Editing a nanobody against a Methylocaldum hydrogenase expression/formation protein

The nanobody covers a patch of this Methylocaldum hydrogenase expression/formation protein made of beta strand, an adjoining loop and parts of the neighbouring helices. The surface offers exposed backbone for hydrogen bonding, among a mixture of charged, polar and hydrophobic side chains. Every structure and binding outcome described here is computed rather than measured.

Target sequence: MSLSNIFDRLVRNPSVTAVDREGLAEFAARHPQCLVGFFTDPKAHPENTDLAVVLPELLRAFPSLRAAVLKPEAVVATARDYGVAVFPALVFLDEGQVSKIMARIQAWADYHSQIQQWLEPKA

Starting nanobody: DVQLVESGGGLVQPGGSLRLSCAASESILINYAMAWYRQGPGEQRELVAVIYILGSTKYADSVKGRFTISRDNAKNMVYLLMSNLRPEDTAVYYCNRRGGEPWGQGTQVTVSS

A model of the two together, with the target as the first chain:
Amino acid sequence: MSLSNIFDRLVRNPSVTAVDREGLAEFAARHPQCLVGFFTDPKAHPENTDLAVVLPELLRAFPSLRAAVLKPEAVVATARDYGVAVFPALVFLDEGQVSKIMARIQAWADYHSQIQQWLEPKA
Amino acid sequence: DVQLVESGGGLVQPGGSLRLSCAASESILINYAMAWYRQGPGEQRELVAVIYILGSTKYADSVKGRFTISRDNAKNMVYLLMSNLRPEDTAVYYCNRRGGEPWGQGTQVTVSS
Repeated sequence: MSLSNIFDRLVRNPSVTAVDREGLAEFAARHPQCLVGFFTDPKAHPENTDLAVVLPELLRAFPSLRAAVLKPEAVVATARDYGVAVFPALVFLDEGQVSKIMARIQAWADYHSQIQQWLEPKA
Repeated sequence: DVQLVESGGGLVQPGGSLRLSCAASESILINYAMAWYRQGPGEQRELVAVIYILGSTKYADSVKGRFTISRDNAKNMVYLLMSNLRPEDTAVYYCNRRGGEPWGQGTQVTVSS
């Protein structure tokens, strides 16, 4: 599976928006709590395919949550702006600010618990 | 399993200063925004300050210009420097990852003449 195939698979999900660097800033303005997916070539790093399977399931588990996914050509340059050094990565944004980075593939339970705690109301 | 331990509270006069510390048991701070919260007697816990992974900060309006959050990832420490303290800053102060549980015991700050 190629990076292009991963990307095409992800953007079929209605809760996923394809973005470049500028589009990500606009997306984050519309969605004060959102996820951002950074994917690279699965031939070099097979975990990219694993996260591409997991992300739609997370969005199904949390129906109000929205995710942006970086277009393949924008991934590396945009990653520097968001502190992402290891791929794949799932970044949690609060009002456009990086509040959490989950790099590489993690266990389902870890993604679920981190999202659940993150979405809980705060004082 | 990460533990966060608050310290540095105490009794201080109005106008005084304190520095709160939050020690993490492991090197996890590089992956989380960190925050200070406070809770006065009979009140709800409120967010006081946030420091995000890339270093930007956010403050409650009631403490802007008086409090400074900072972090030292190499030492696994988060700090809250409180200046020009007022009686209404009296509370138990908690350090936490945003949205994390469980909460620690906190550190008491009492501002009284």

Numbering runs sequentially along each chain, without an antibody scheme, and residues belong to the binder unless assigned to the target. In the starting model, Asn31 and Ala33 of CDR1 and Ile53 of CDR2 make backbone hydrogen bonds with the target's strand at Ile101, Ser99 and Val98, respectively. Lys58 forms a salt bridge with target Glu95. Each mutant is made from the incumbent, the best design so far, and compared with it.

1. Ala33 to Tyr with Tyr52 to Asn is predicted to weaken binding. In the incumbent, both side chains rest against target Ser99, and Tyr52 also meets target Gln97. The mutant cannot be placed reliably, so its contacts are unknown. A ring at 33 may crowd the backbone pairing, or the smaller Asn may give up useful packing.

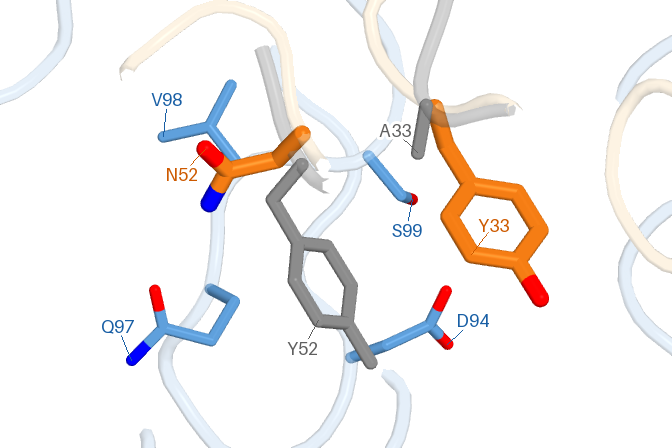
Ala33 to Tyr and Tyr52 to Asn, overlaid on the earlier pose, with old side chains gray, new ones orange and target residues, including Gln97 and Ser99, blue. Only one of the repeated predictions is pictured each time, with dashes for its possible hydrogen bonds; the discussion ignores those that don't recur across predictions.

2. Ile53 to Glu with Ser56 to Tyr also weakens predicted binding. Ile53 lies along the target strand from Val98 to Ile101, while Ser56 hydrogen bonds to target Gln97. No dependable pose emerges for the mutant. A carboxylate would plausibly be costly to bury in that partly hydrophobic site, though the bulk at 56 could also be responsible.

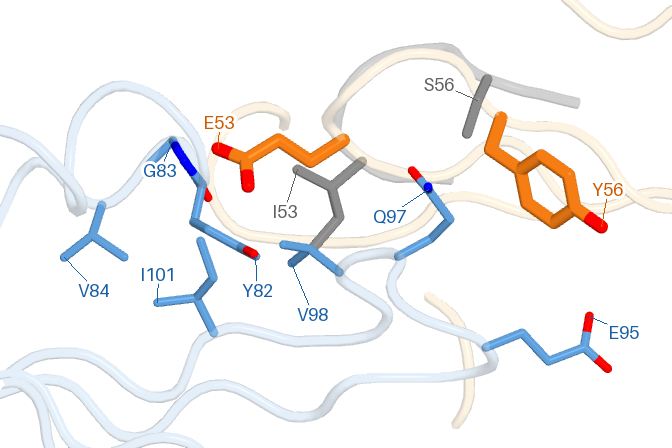
Ile53 to Glu and Ser56 to Tyr, near target Gln97, Val98 and Ile101.

3. Tyr32 to Leu, on its own, is predicted to weaken binding. The ring leans on target Lys100, and with Leu the docking becomes uncertain. Leu has neither an aromatic face nor a polar group, so it probably makes a poorer partner for a lysine.

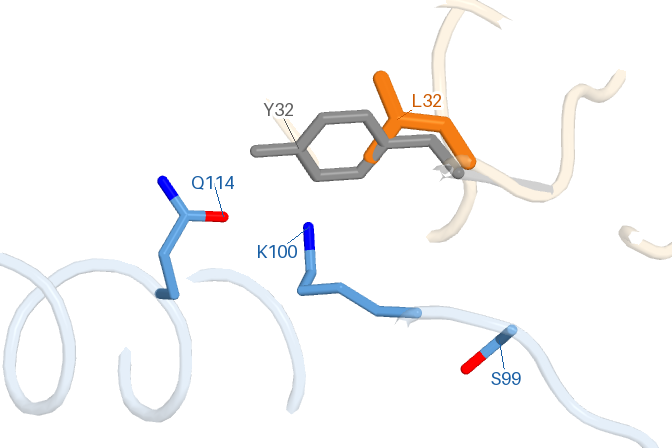
Tyr32 to Leu, with target Ser99, Lys100 and Gln114.

4. With Tyr32 to Arg and Tyr52 to Asn, binding is again expected to weaken. The rings that meet target Lys100, Gln97 and Ser99 are gone, and the model settles on no clear arrangement. Repulsion between Arg32 and the target lysine is plausible, but cannot be separated from the loss at 52.

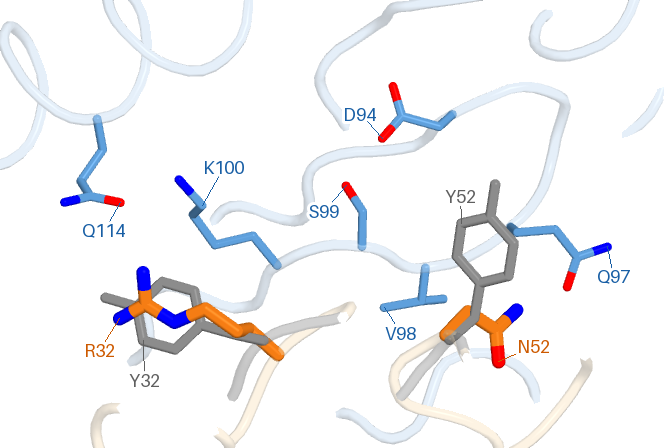
Tyr32 to Arg and Tyr52 to Asn, overlaid on the earlier pose beside target Gln97, Ser99 and Lys100.

5. Gly99 to Gln with Glu101 to Gly, both in CDR3, is predicted to strengthen binding, and this mutant becomes the incumbent. Gly99 only grazes target Gln117 and Lys122, whereas Gln reaches target Lys100 with a hydrogen bond. Gly101 makes no lasting contact, but the edit removes a negative charge close to target Glu120. The new bond, the relief of repulsion or both could account for the gain.

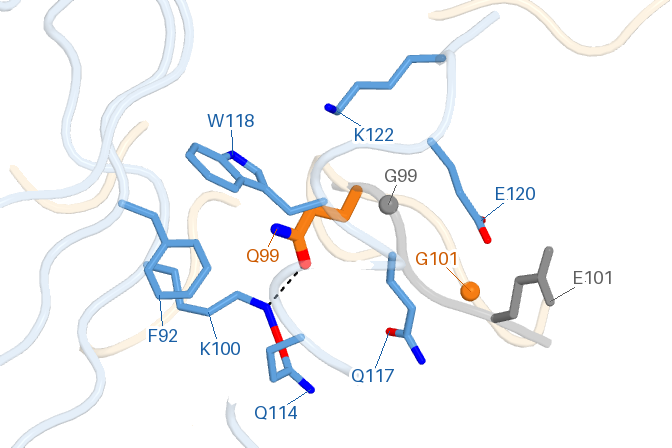
Gly99 to Gln and Glu101 to Gly, with target Lys100, Gln117, Glu120 and Lys122.

6. Tyr32 to Val with Ile53 to Arg weakens predicted binding sharply. The edits remove the ring on target Lys100 and the hydrophobic side chain along the strand, leaving no trustworthy pose. Val may share the shortcomings of Leu at 32, while Arg would bring a long, positive side chain near that same lysine.

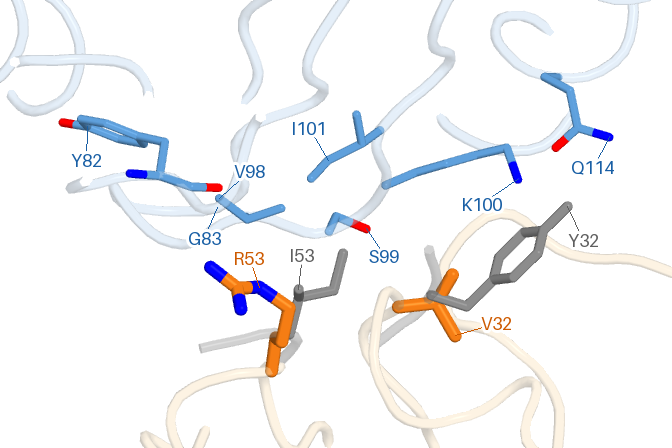
Tyr32 to Val and Ile53 to Arg, along target Val98 to Ile101.

7. Ile53 to Lys with Leu54 to Ile is predicted to weaken binding greatly. In the incumbent, these neighbours form a hydrophobic patch over target Val98, with Leu54 extending to target Tyr82. The mutant's placement is unresolved. A charge at 53 is again a suspect, although branching closer to the backbone at 54 could also spoil the fit.

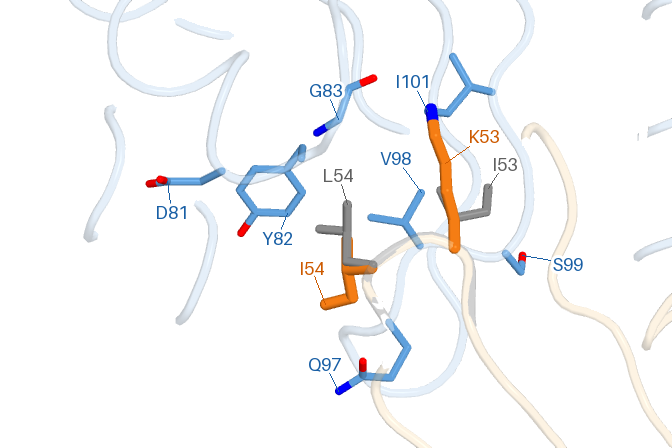
Ile53 to Lys and Leu54 to Ile, overlaid on the earlier pose near target Tyr82, Val98 and Ile101.

8. For Tyr32 to Arg with Ser56 to Arg, the prediction is much weaker binding. The side chains that meet target Lys100 and Gln97 are both replaced, and no new contacts can be assigned. Arg32 may repel the lysine, and Arg56 may be too long to reproduce serine's short hydrogen bond.

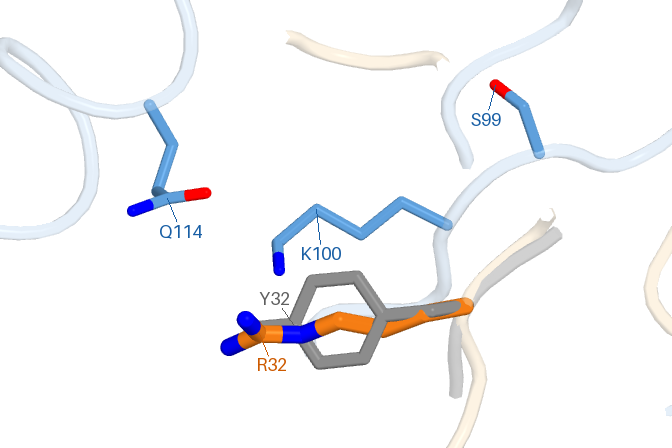
Tyr32 to Arg, with target Ser99, Lys100 and Gln114.

9. Ile30 to Lys with Ile53 to Val is predicted to strengthen binding greatly, and both edits are carried forward. Ile30 only brushes target Ile101, and Lys30 finds no regular partner. Val53 keeps the backbone bond to target Val98 and the packing on target Val98 and Ser99, but no longer reaches target Lys100 or Ile101. Asn31 now settles against that isoleucine. A shorter hydrophobe may let CDR1 seat better, or Lys may suit an exposed position; this mutant cannot tell us which.

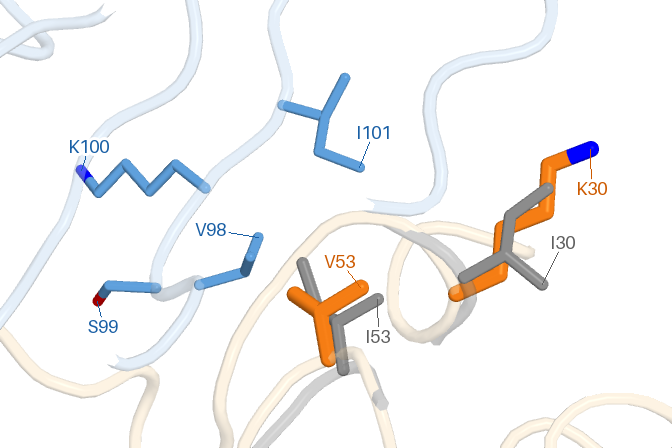
Ile30 to Lys and Ile53 to Val, beside target Val98 to Ile101.

10. Ser56 to Thr with Gln99 to Pro is expected to weaken binding. Thr keeps the hydrogen bond to target Gln97 and adds packing there. Pro lies against target Lys100 and Trp118, but gives up glutamine's hydrogen bond to the lysine and its contact with target Gln117. That loss, or a stiffened CDR3, seems the likelier cause.

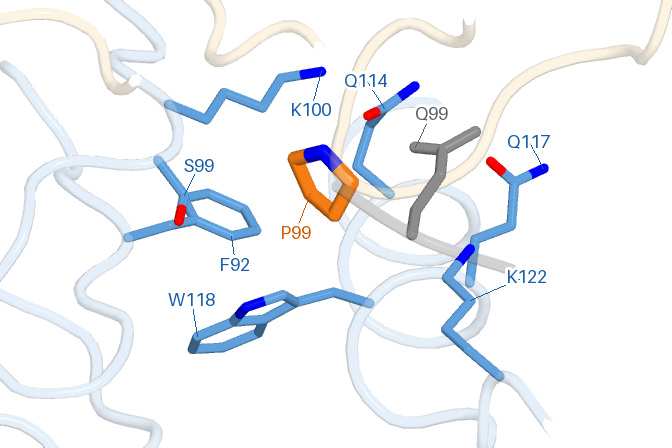
Gln99 to Pro, with target Lys100, Gln117 and Trp118.

11. Ala33 to Ile alone weakens predicted binding by a wide margin. Ile retains both the backbone bond and the packing with target Ser99, but the nanobody shifts on the target. There is probably little room beside the paired backbones, so a branched side chain fits only by displacing the binder.

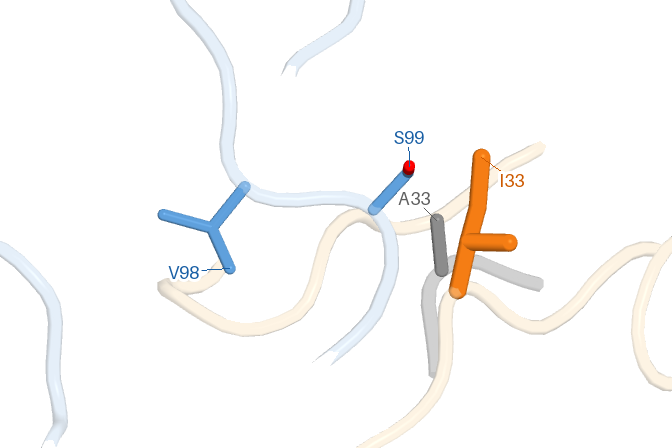
Ala33 to Ile, beside target Val98 and Ser99.

12. Leu54 to Phe with Arg98 to Thr is predicted to weaken binding severely. Leu54 fits against target Tyr82 and Val98, while Arg98 lies against target Lys122 despite their like charges. The mutant has no credible pose. Any relief of repulsion is apparently outweighed, perhaps by an oversized ring at 54 or by lost arginine packing.

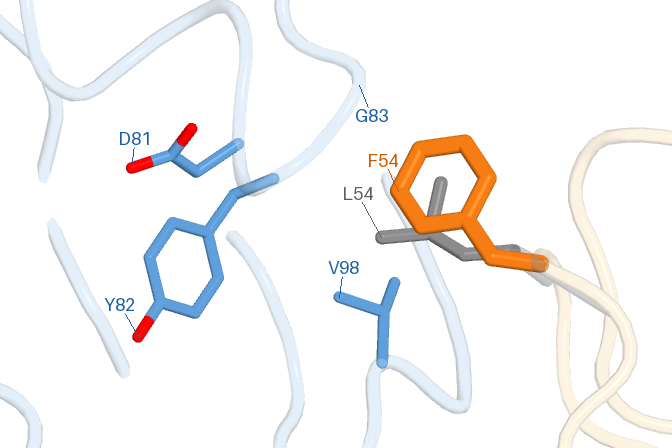
Leu54 to Phe, near target Tyr82 and Val98.

13. Gly100 to Arg strengthens predicted binding and gives a new incumbent. Where Gly makes only glancing contact, Arg hydrogen bonds to the backbone of target Gln116 and Leu119 and rests on target Glu120 and Pro121. Its own backbone also bonds to that of target Gln117. Carbonyls at the end of a helix generally suit arginine, and the gains seem to outweigh a new approach of Arg97 to the like-charged target Lys100.

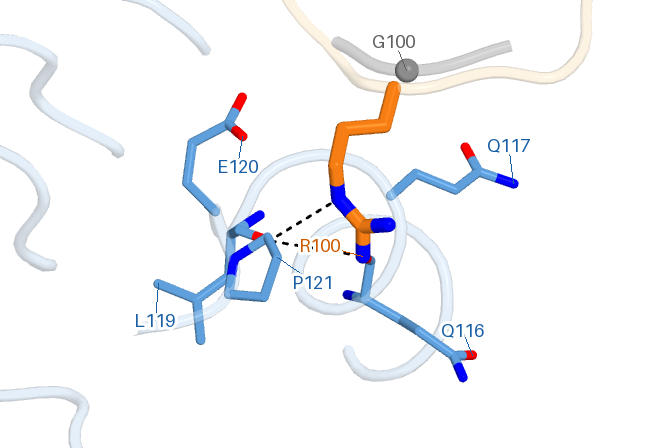
Gly100 to Arg, with target Gln116, Gln117, Leu119, Glu120 and Pro121.

14. Tyr32 to Asn with Arg100 to Glu is predicted to strengthen binding further, and both edits are kept. Asn32 replaces ring packing on target Lys100 with a hydrogen bond, so an aromatic is not essential here. Glu100 loses arginine's side-chain contacts but preserves the backbone bond to target Gln117. That bond may be what matters most at 100, or Asn32 may more than pay for a loss there.

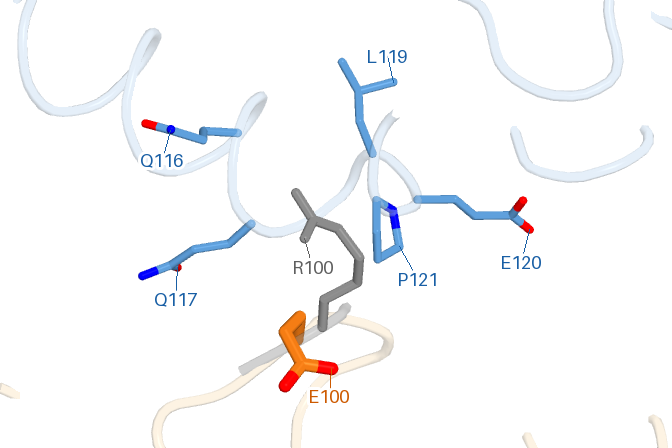
Arg100 to Glu, near target Gln116, Gln117 and Glu120.

15. With Tyr52 to Lys and Ser56 to Asp, computed binding is far weaker. In the incumbent, Tyr52 covers target Asp94 and Gln97, and Ser56 bonds to the same glutamine. The mutant cannot be docked with confidence. Lys might seem a match for the aspartate, but it lacks the ring's flat surface, and Asp56 adds negative charge near an acidic stretch of the target.

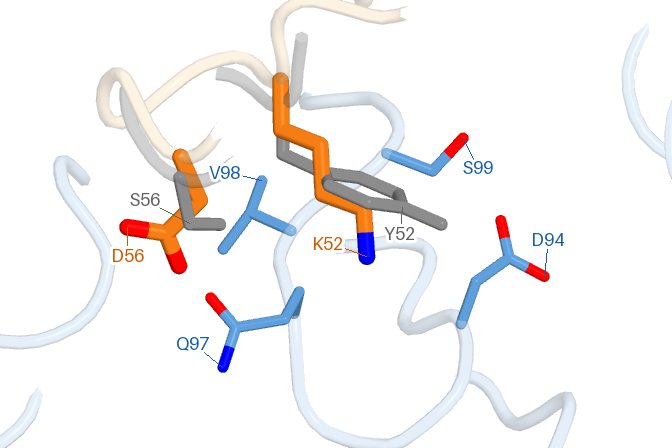
Tyr52 to Lys and Ser56 to Asp, with target Asp94 and Gln97.

16. Ser56 to Thr alone leaves predicted binding essentially unchanged, and the incumbent stays. Thr holds the hydrogen bond to target Gln97 and packs against it. Tyr52 gains contact with target Val98 and Ser99, and Arg98 forms a salt bridge with target Asp94. The contacts do not explain why these additions bring no benefit. The result does point toward Pro99 as the liability in mutant 10, although the background differs.

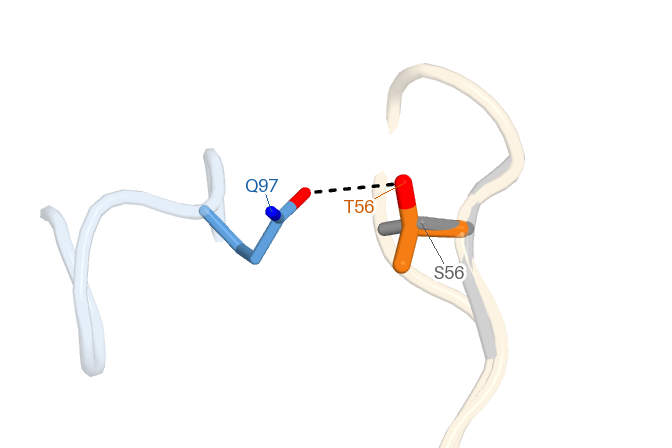
Ser56 to Thr, beside target Gln97.

17. Leu54 to Val with Pro102 to Arg is predicted to weaken binding. Val still meets target Tyr82 and Val98. Pro102 only skims target Gln117, and Arg102 has no stable contact. Nearby, however, Gln99 and Glu100 lose their hydrogen bonds to target Gln117, and Gln99 packs against target Trp118 instead. Proline may therefore help hold CDR3 in shape, though a cost from the shorter Val54 cannot be excluded.

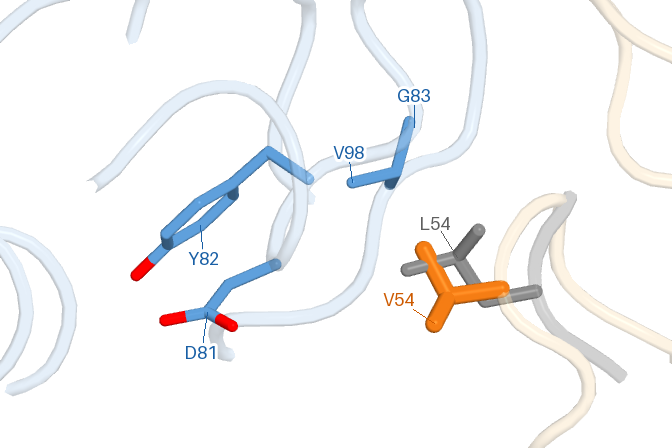
Leu54 to Val, near target Tyr82 and Val98.

The best design is mutant 14, which is predicted to bind far more strongly than the starting nanobody. It carries Ile30 to Lys, Tyr32 to Asn, Ile53 to Val, Gly99 to Gln, Gly100 to Glu and Glu101 to Gly.

Final nanobody: DVQLVESGGGLVQPGGSLRLSCAASESILKNNAMAWYRQGPGEQRELVAVIYVLGSTKYADSVKGRFTISRDNAKNMVYLLMSNLRPEDTAVYYCNRRQEGPWGQGTQVTVSS

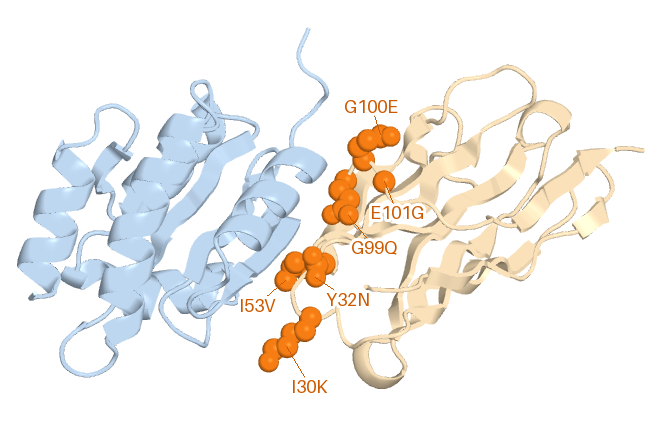
The final complex, with the target pale blue, the binder pale orange and side chains that differ from the start as orange spheres.

The predictions favor a binder that pairs its backbone at 31, 33 and 53 with the target strand from Val98 to Ile101, using side chains that leave room for that pairing. This suggests a small Ala at 33 and a compact hydrophobe such as Val at 53. Position 32 appears to want a partner for target Lys100, either Asn or a tyrosine ring. The best model also keeps Tyr52 over target Asp94 and Gln97, Leu54 against target Tyr82 and Val98, and Lys58 beside target Glu95. At 56, either Ser or Thr supplies a hydroxyl for target Gln97. In CDR3, the favored arrangement holds target Gln117 through Gln99 and the backbone of 100, with no acid at 101 and with Pro102 retained.

The clearest things to avoid are bulk at 33 and an aliphatic side chain at 32. Charge at 53, large or charged residues at 56, loss of the ring at 52 and Pro at 99 also accompany weaker predicted binding, though each is seen only alongside another edit.